# Minibinder substitutions against a UPF0147 family protein

The target was a UPF0147 family protein from a Candidatus Woesearchaeota archaeon.

Target sequence: MTEKEGVNNEAEKLNEIVDALSAINNDPAVPKSVREKVKNSIETLNQENLDLAVKINKSLQELEEITENQGIPAYTKTQIWGAVSLLESVPVEQ

Starting binder: SEARAERRRRRLEIALRFLEDALREDGDVEAALAYIEQAKDDPEIGRMAEEAFDRVMREIEARQ

This is the structural model for those sequences.
């Protein structure tokens, strides 16, 4: 009951996250290795057969891997941090 | 839960990495402080972020 009643709000947050990540993925000034990892996170969030908590956890893991890259532009780090904050704000209760 | 704790831990790792990069690579103290302020909603994470900030700032100052 509780999880399903929040689905529309969660979907709106997921769309906001995907939009933010897509801006990074479409930016040619962002290193290709970073864009590839961002694309993976977008694909994870768009999978219809994954549980919401799984989507969030996998996306965060994928974005954490970006922190191992060097040469990420400062404005891109701010964009990634914003997406990470949005991901963590999604109410996923067991 | 284990899943929620793991999400918070990953957020911490991202914050610490970006904070250290902001200071070491970008020289952007304001960005690093913003990461700390956002991390303070979790007292443990906030404390770790402040400790990392102090450590990296002292490292940078020692090289000047």

All structures and outcomes here were predicted by computer, and binding was never measured.

## I14->F

I14->F underperformed the starting design in silico. In the binder's first helix, I14 had rested against target E64, T67 and V84. The mutant could not be placed reliably, suggesting that a rigid aromatic ring fitted poorly in this space.

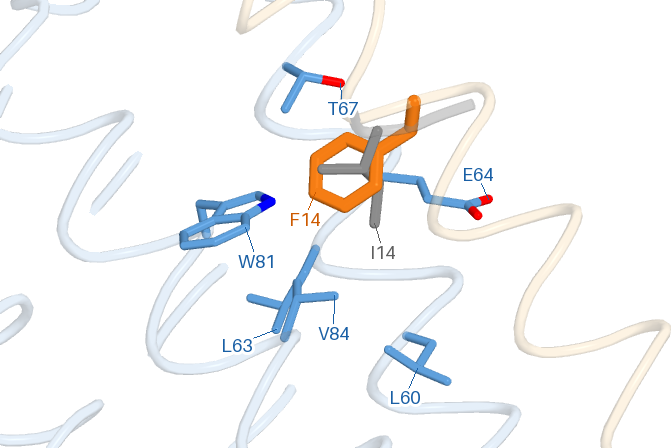
I14->F near target E64, T67 and V84, with the old side chain gray, the new one orange and target residues blue. Dashes in these pictures mark polar contacts in a single prediction; some don't hold up in repeat predictions, and the text doesn't count them.

## Q38->G + M57->L

Q38->G + M57->L also underperformed, leaving the complex uncertain. Binder Q38, in helix 2, had lain against target W81 and hydrogen-bonded to it, whereas M57 in helix 3 had no stable contact. Glycine removes that side chain and tends to weaken helices, although its effect was not isolated.

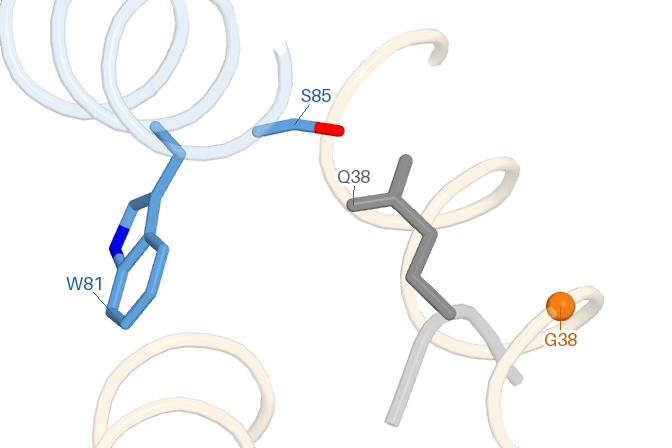
Q38->G near target W81 and S85.

## R8->G + R10->F + Y35->F

The starting design outperformed R8->G + R10->F + Y35->F, which had no dependable predicted arrangement. Binder R8 had only grazed target E88, R10 had formed a salt bridge with target E64, and Y35 had leaned on target W81. Any of these substitutions could have been responsible.

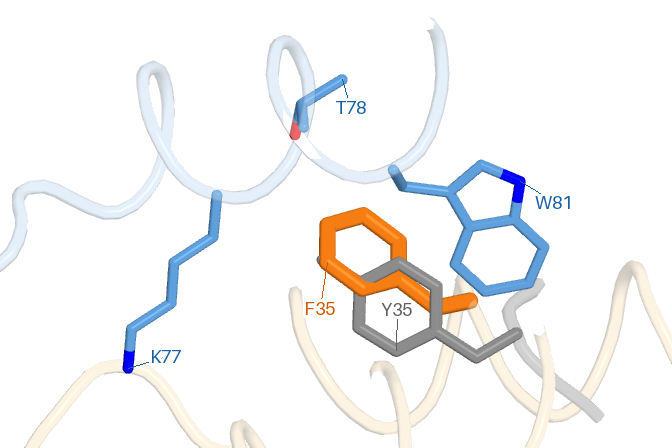
Y35->F near target K77, T78 and W81.

## Q38->R

Q38->R underperformed in silico and gave no trustworthy complex. Arginine is longer than glutamine and charged, so it may have been unable to reproduce the amide's close fit and hydrogen bond with target W81.

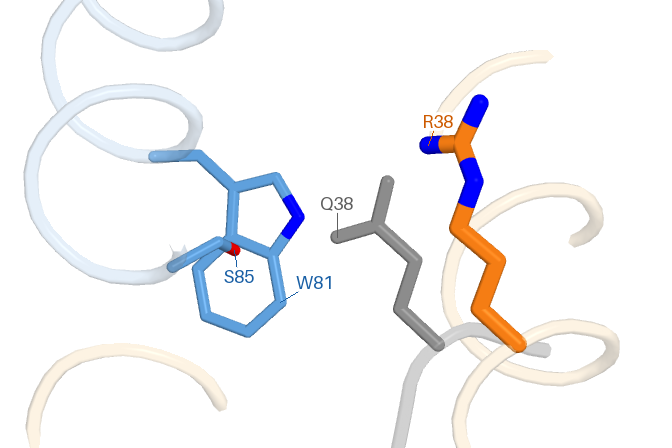
Q38->R laid onto the earlier design's pose, near target W81 and S85.

## D21->Y

With D21->Y, the binder underperformed again. D21, late in helix 1, had formed a salt bridge with target K77. Tyrosine gives up that negative charge and adds bulk, which may explain why no convincing binding mode emerged.

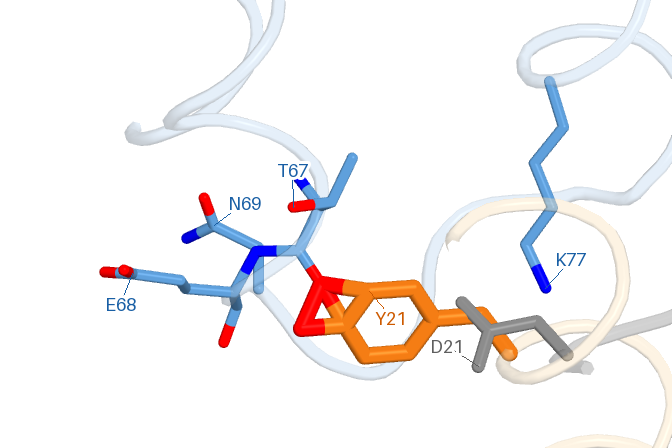
D21->Y near target T67, E68, N69 and K77.

## R10->I

R10->I outperformed the starting design in silico and became the current lead. Arginine had lain along target L60, Q61 and E64. Isoleucine gave up the salt bridge to E64 but still touched that residue and L60, so a compact hydrophobic group apparently suited the spot better. Elsewhere, binder I14 reached target W81 and binder R8 paired with target E88, while the bridge from binder D26 to target K77 disappeared.

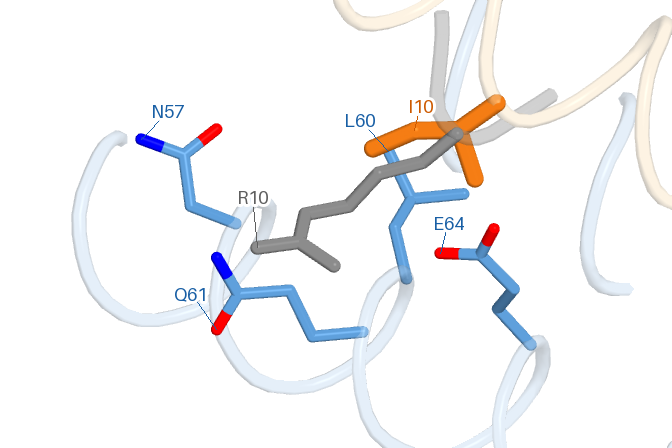
R10->I near target N57, L60, Q61 and E64.

## R4->Y + E25->S

R4->Y + E25->S underperformed the current lead. Binder R4 and E25, at opposite ends of helix 1, had been only marginally in contact. Y4 settled against target V92 and hydrogen-bonded to its backbone, while S25 made no lasting contact. Binder R7 shifted toward target I56 and E88 and lost its hydrogen bond to target N57, a loss that may have outweighed the gains.

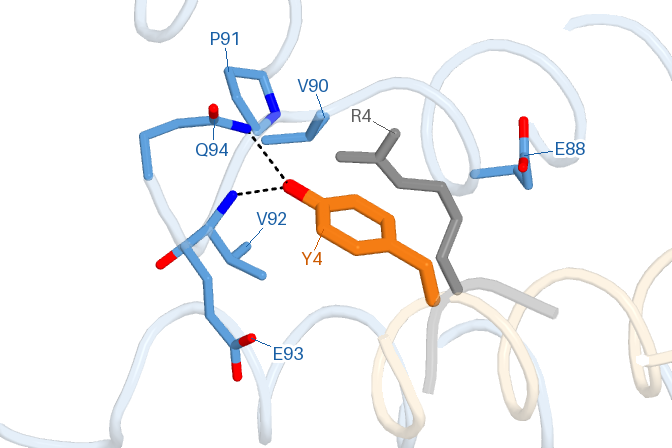
R4->Y near target E88, V92, E93 and Q94.

## I10->Q + E25->L

I10->Q + E25->L underperformed by a wide margin, with no reliable placement on the target. Glutamine put a polar group where isoleucine had covered target L60, and leucine removed a negative charge near target K77. Their effects could not be separated.

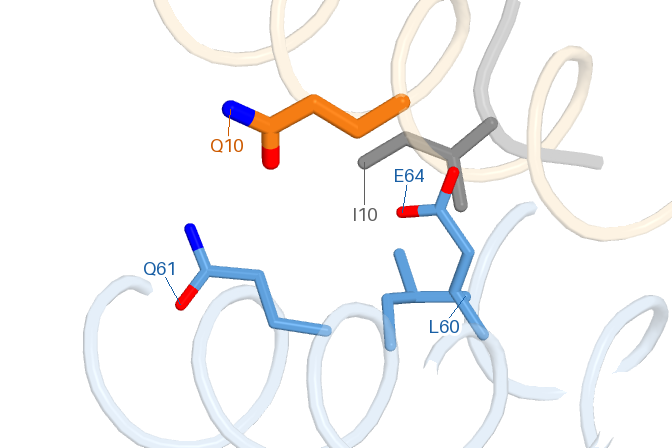
I10->Q laid onto the earlier design's pose, near target L60, Q61 and E64.

## R7->S + F18->I + Q38->L

The current lead outperformed R7->S + F18->I + Q38->L. Binder S7 hydrogen-bonded to target E88 instead of N57 and no longer reached L60. Binder I18 kept target T67 and gained W81, but lost the ring's contacts with K77 and I80. Binder L38 still touched target W81 without hydrogen-bonding to it. Each substitution gave something up, so none could be singled out.

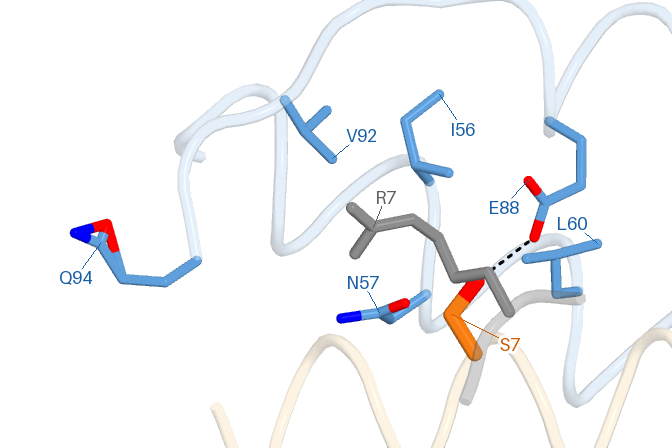
R7->S near target N57, L60 and E88.

## I10->D

I10->D heavily underperformed in silico, and the model found no credible complex. Aspartate removed the hydrophobic contact with target L60 and placed a negative charge next to target E64. Lost packing and charge repulsion probably both contributed.

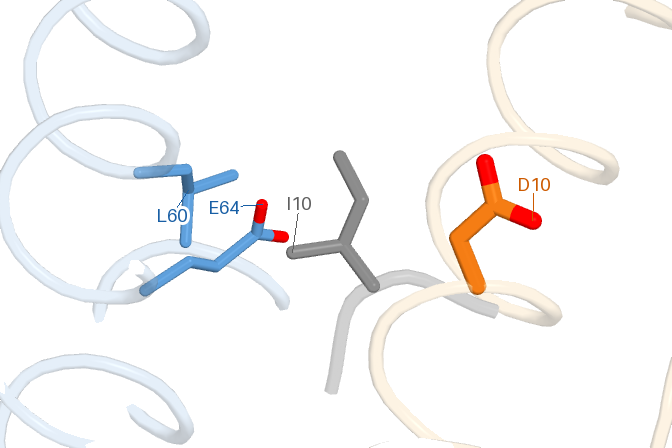
I10->D near target L60 and E64.

## R17->Y + F18->D + D21->E

R17->Y + F18->D + D21->E greatly underperformed the current lead and left the binder's position unresolved. Binder R17 had touched target T67, F18 had sat among target T67, K77 and I80, and D21 had paired with K77. Replacing the ring with a charge was a plausible cause, though the other substitutions may have mattered too.

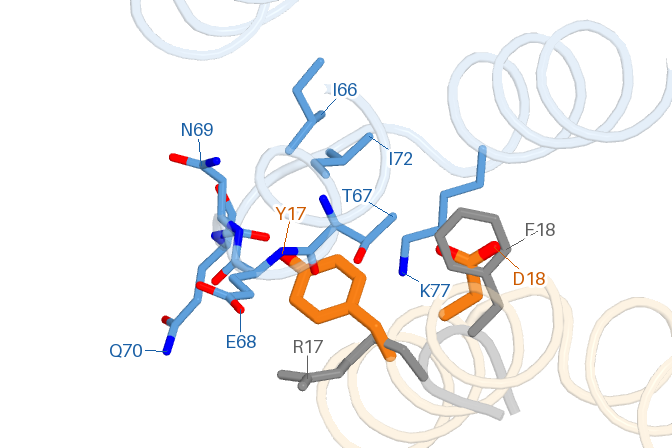
R17->Y and F18->D laid onto the earlier design's pose, near target T67, E68, I72 and K77.

## R11->Y + A15->E

R11->Y + A15->E underperformed severely, without a well-defined complex. Binder R11 had stretched across target W81, V84, S85 and E88, hydrogen-bonding to S85, and binder A15 had sat against W81. Tyrosine may have lacked arginine's flexible reach, or glutamate may have crowded the tryptophan.

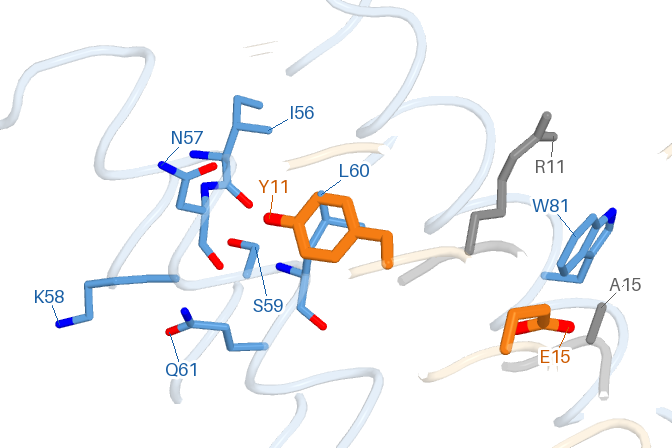
R11->Y and A15->E laid onto the earlier design's pose, with target N57, L60, Q61 and W81.

## A34->Y

A34->Y outperformed the current lead in silico and replaced it. The helix 2 alanine had made no consistent contact, but tyrosine reached target W81, as did binder F18. Enclosing the tryptophan with more aromatic surface seemed to outweigh losing the salt bridge from binder R8 to target E88 and the hydrogen bond from binder R11 to target S85.

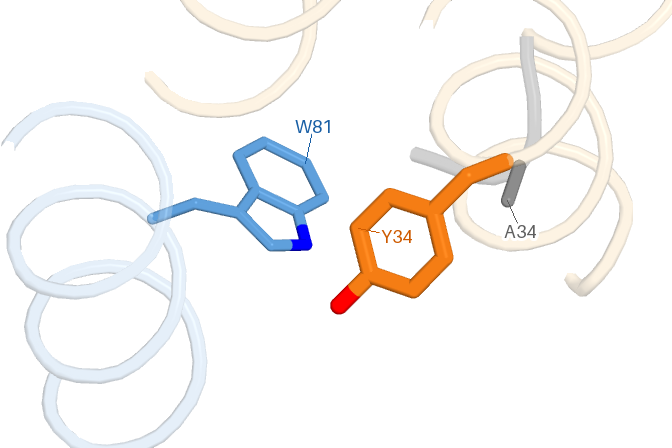
A34->Y beside target W81.

## D26->H + A39->T + E50->Q

D26->H + A39->T + E50->Q strongly outperformed the current lead, and all three were carried forward. Binder T39 touched target W81, which alanine had not, and binder E6 gained a hydrogen bond to target Q61. Neither H26 at the end of helix 1 nor Q50 in helix 3 held a contact. Removing negative charge might have helped against this acidic target, but the contacts did not clearly explain so large a gain.

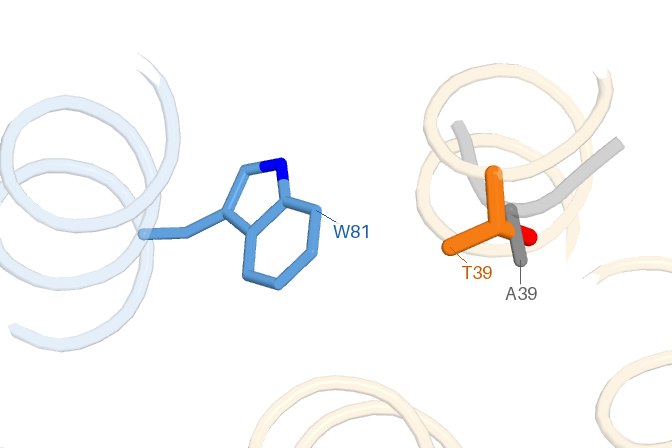
A39->T beside target W81.

## E13->S + A31->L

E13->S + A31->L outperformed in silico and became the current lead. Binder E13 had just brushed target E64, a like charge, whereas serine hydrogen-bonded to it. Binder L31 in helix 2 came lightly against target A74 and T78, and binder H26 now touched A74 and hydrogen-bonded to target K77. Relief of repulsion and added packing could each have helped.

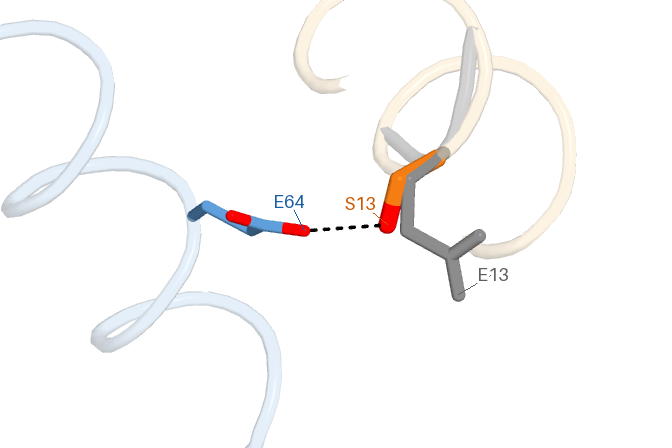
E13->S beside target E64.

## E6->H

E6->H underperformed the current lead. Early in helix 1, E6 had by now only skimmed target N57 and Q61, and histidine formed a hydrogen bond to Q61. Binder R11 and I14 also gained contact with target V84. However, the backbone of binder A3 lost its hydrogen bond to target N57, and binder R9 its salt bridge to target E64, perhaps offsetting those gains.

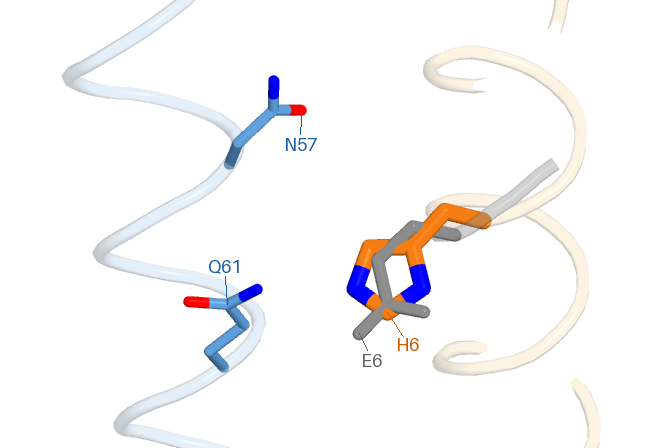
E6->H near target N57 and Q61.

## S13->H + T39->I

S13->H + T39->I underperformed by a large margin. Binder H13 kept the hydrogen bond to target E64 and also pressed against it, while I39 touched target W81, which T39 no longer did consistently. Binder F18 lost W81, and binder R17 lost target E68 and moved its hydrogen bond to the backbone of target T67. The larger side chains may have displaced their neighbours, though the contacts hardly accounted for the size of the drop.

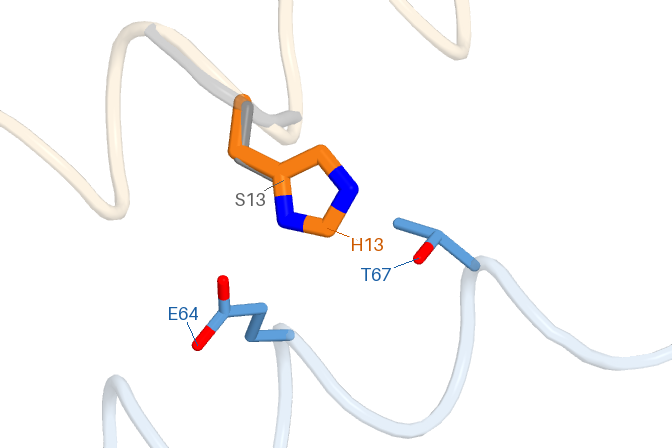
S13->H near target E64 and T67.

## F18->N

F18->N fell far behind, underperforming in silico with no dependable complex. The binder's phenyl ring had spanned target T67, K77, I80 and W81. Small, polar asparagine probably could not fill that space, consistent with the earlier mutants carrying isoleucine or aspartate here.

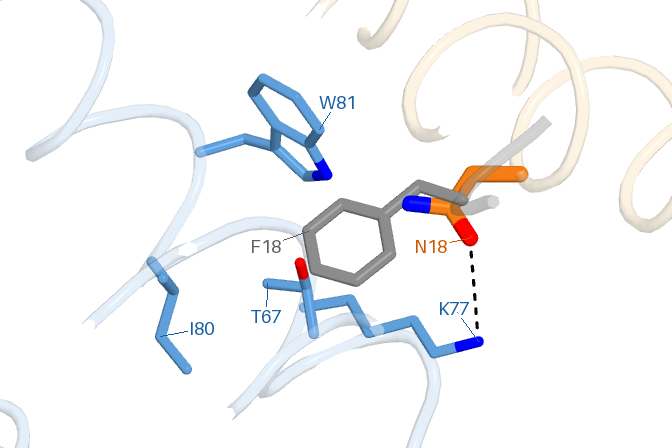
F18->N near target T67, K77, I80 and W81.

## Y35->H

The current lead outperformed Y35->H. Histidine exchanged tyrosine's packing on target W81 for a hydrogen bond and touched target K77. Binder R17 gained a salt bridge to target E68, but binder R11 lost W81 and binder D21 its packing on K77. The smaller, more polar ring may have supported the cluster around W81 less well.

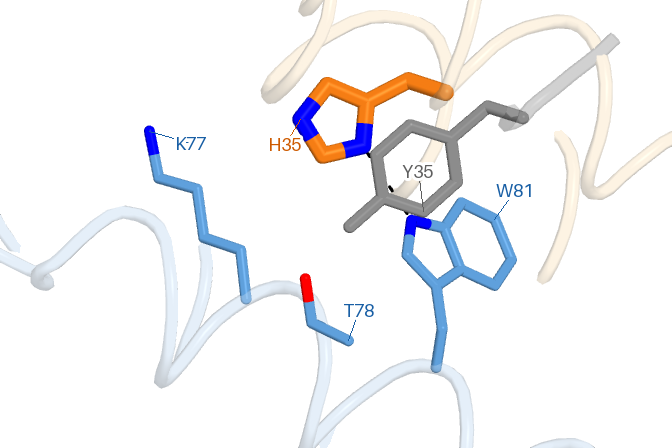
Y35->H near target K77, T78 and W81.

## Final design and target preferences

The best design carried R10->I + E13->S + D26->H + A31->L + A34->Y + A39->T + E50->Q. It far outperformed the starting design in silico, and its interface was predicted with confidence.

Final binder: SEARAERRRIRLSIALRFLEDALREHGDVELALYYIEQTKDDPEIGRMAQEAFDRVMREIEARQ

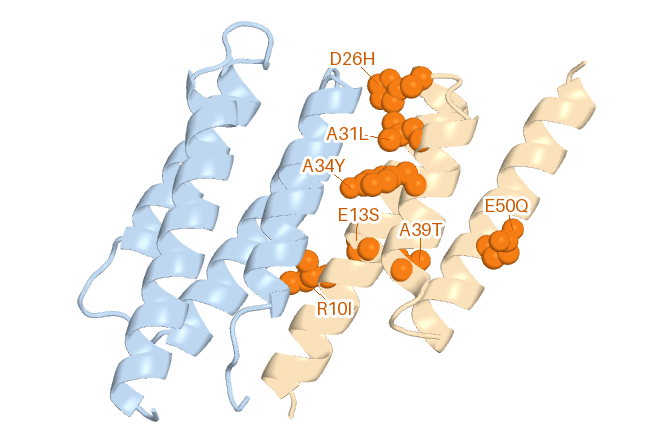
The final complex, with the target pale blue, the binder pale orange and side chains that differ from the start as orange spheres.

The predictions favored enclosing target W81 with binder R11, I14, A15, F18, Y34, Y35 and Q38. Aromatic side chains suited positions 18, 34 and 35, isoleucine suited 14, and the hydrogen-bonding amide suited 38. Evidence for long, flexible R11 and small A15 came only from their joint replacement.

Near target L60 and E64, the predictions favored a compact hydrophobe at binder position 10 and, less certainly, a small neutral hydrogen-bond donor at 13. Polar contacts lined this core: binder R7 with target N57, R9 with target E64, R17 with target T67, and D21, E25 and H26 with target K77.

The predictions disfavored acidic side chains facing target E64, polar residues at binder positions 10 and 18, phenylalanine at 14, arginine at 38 and tyrosine in place of the acid at 21. A new local contact was often not enough when established ones elsewhere were lost.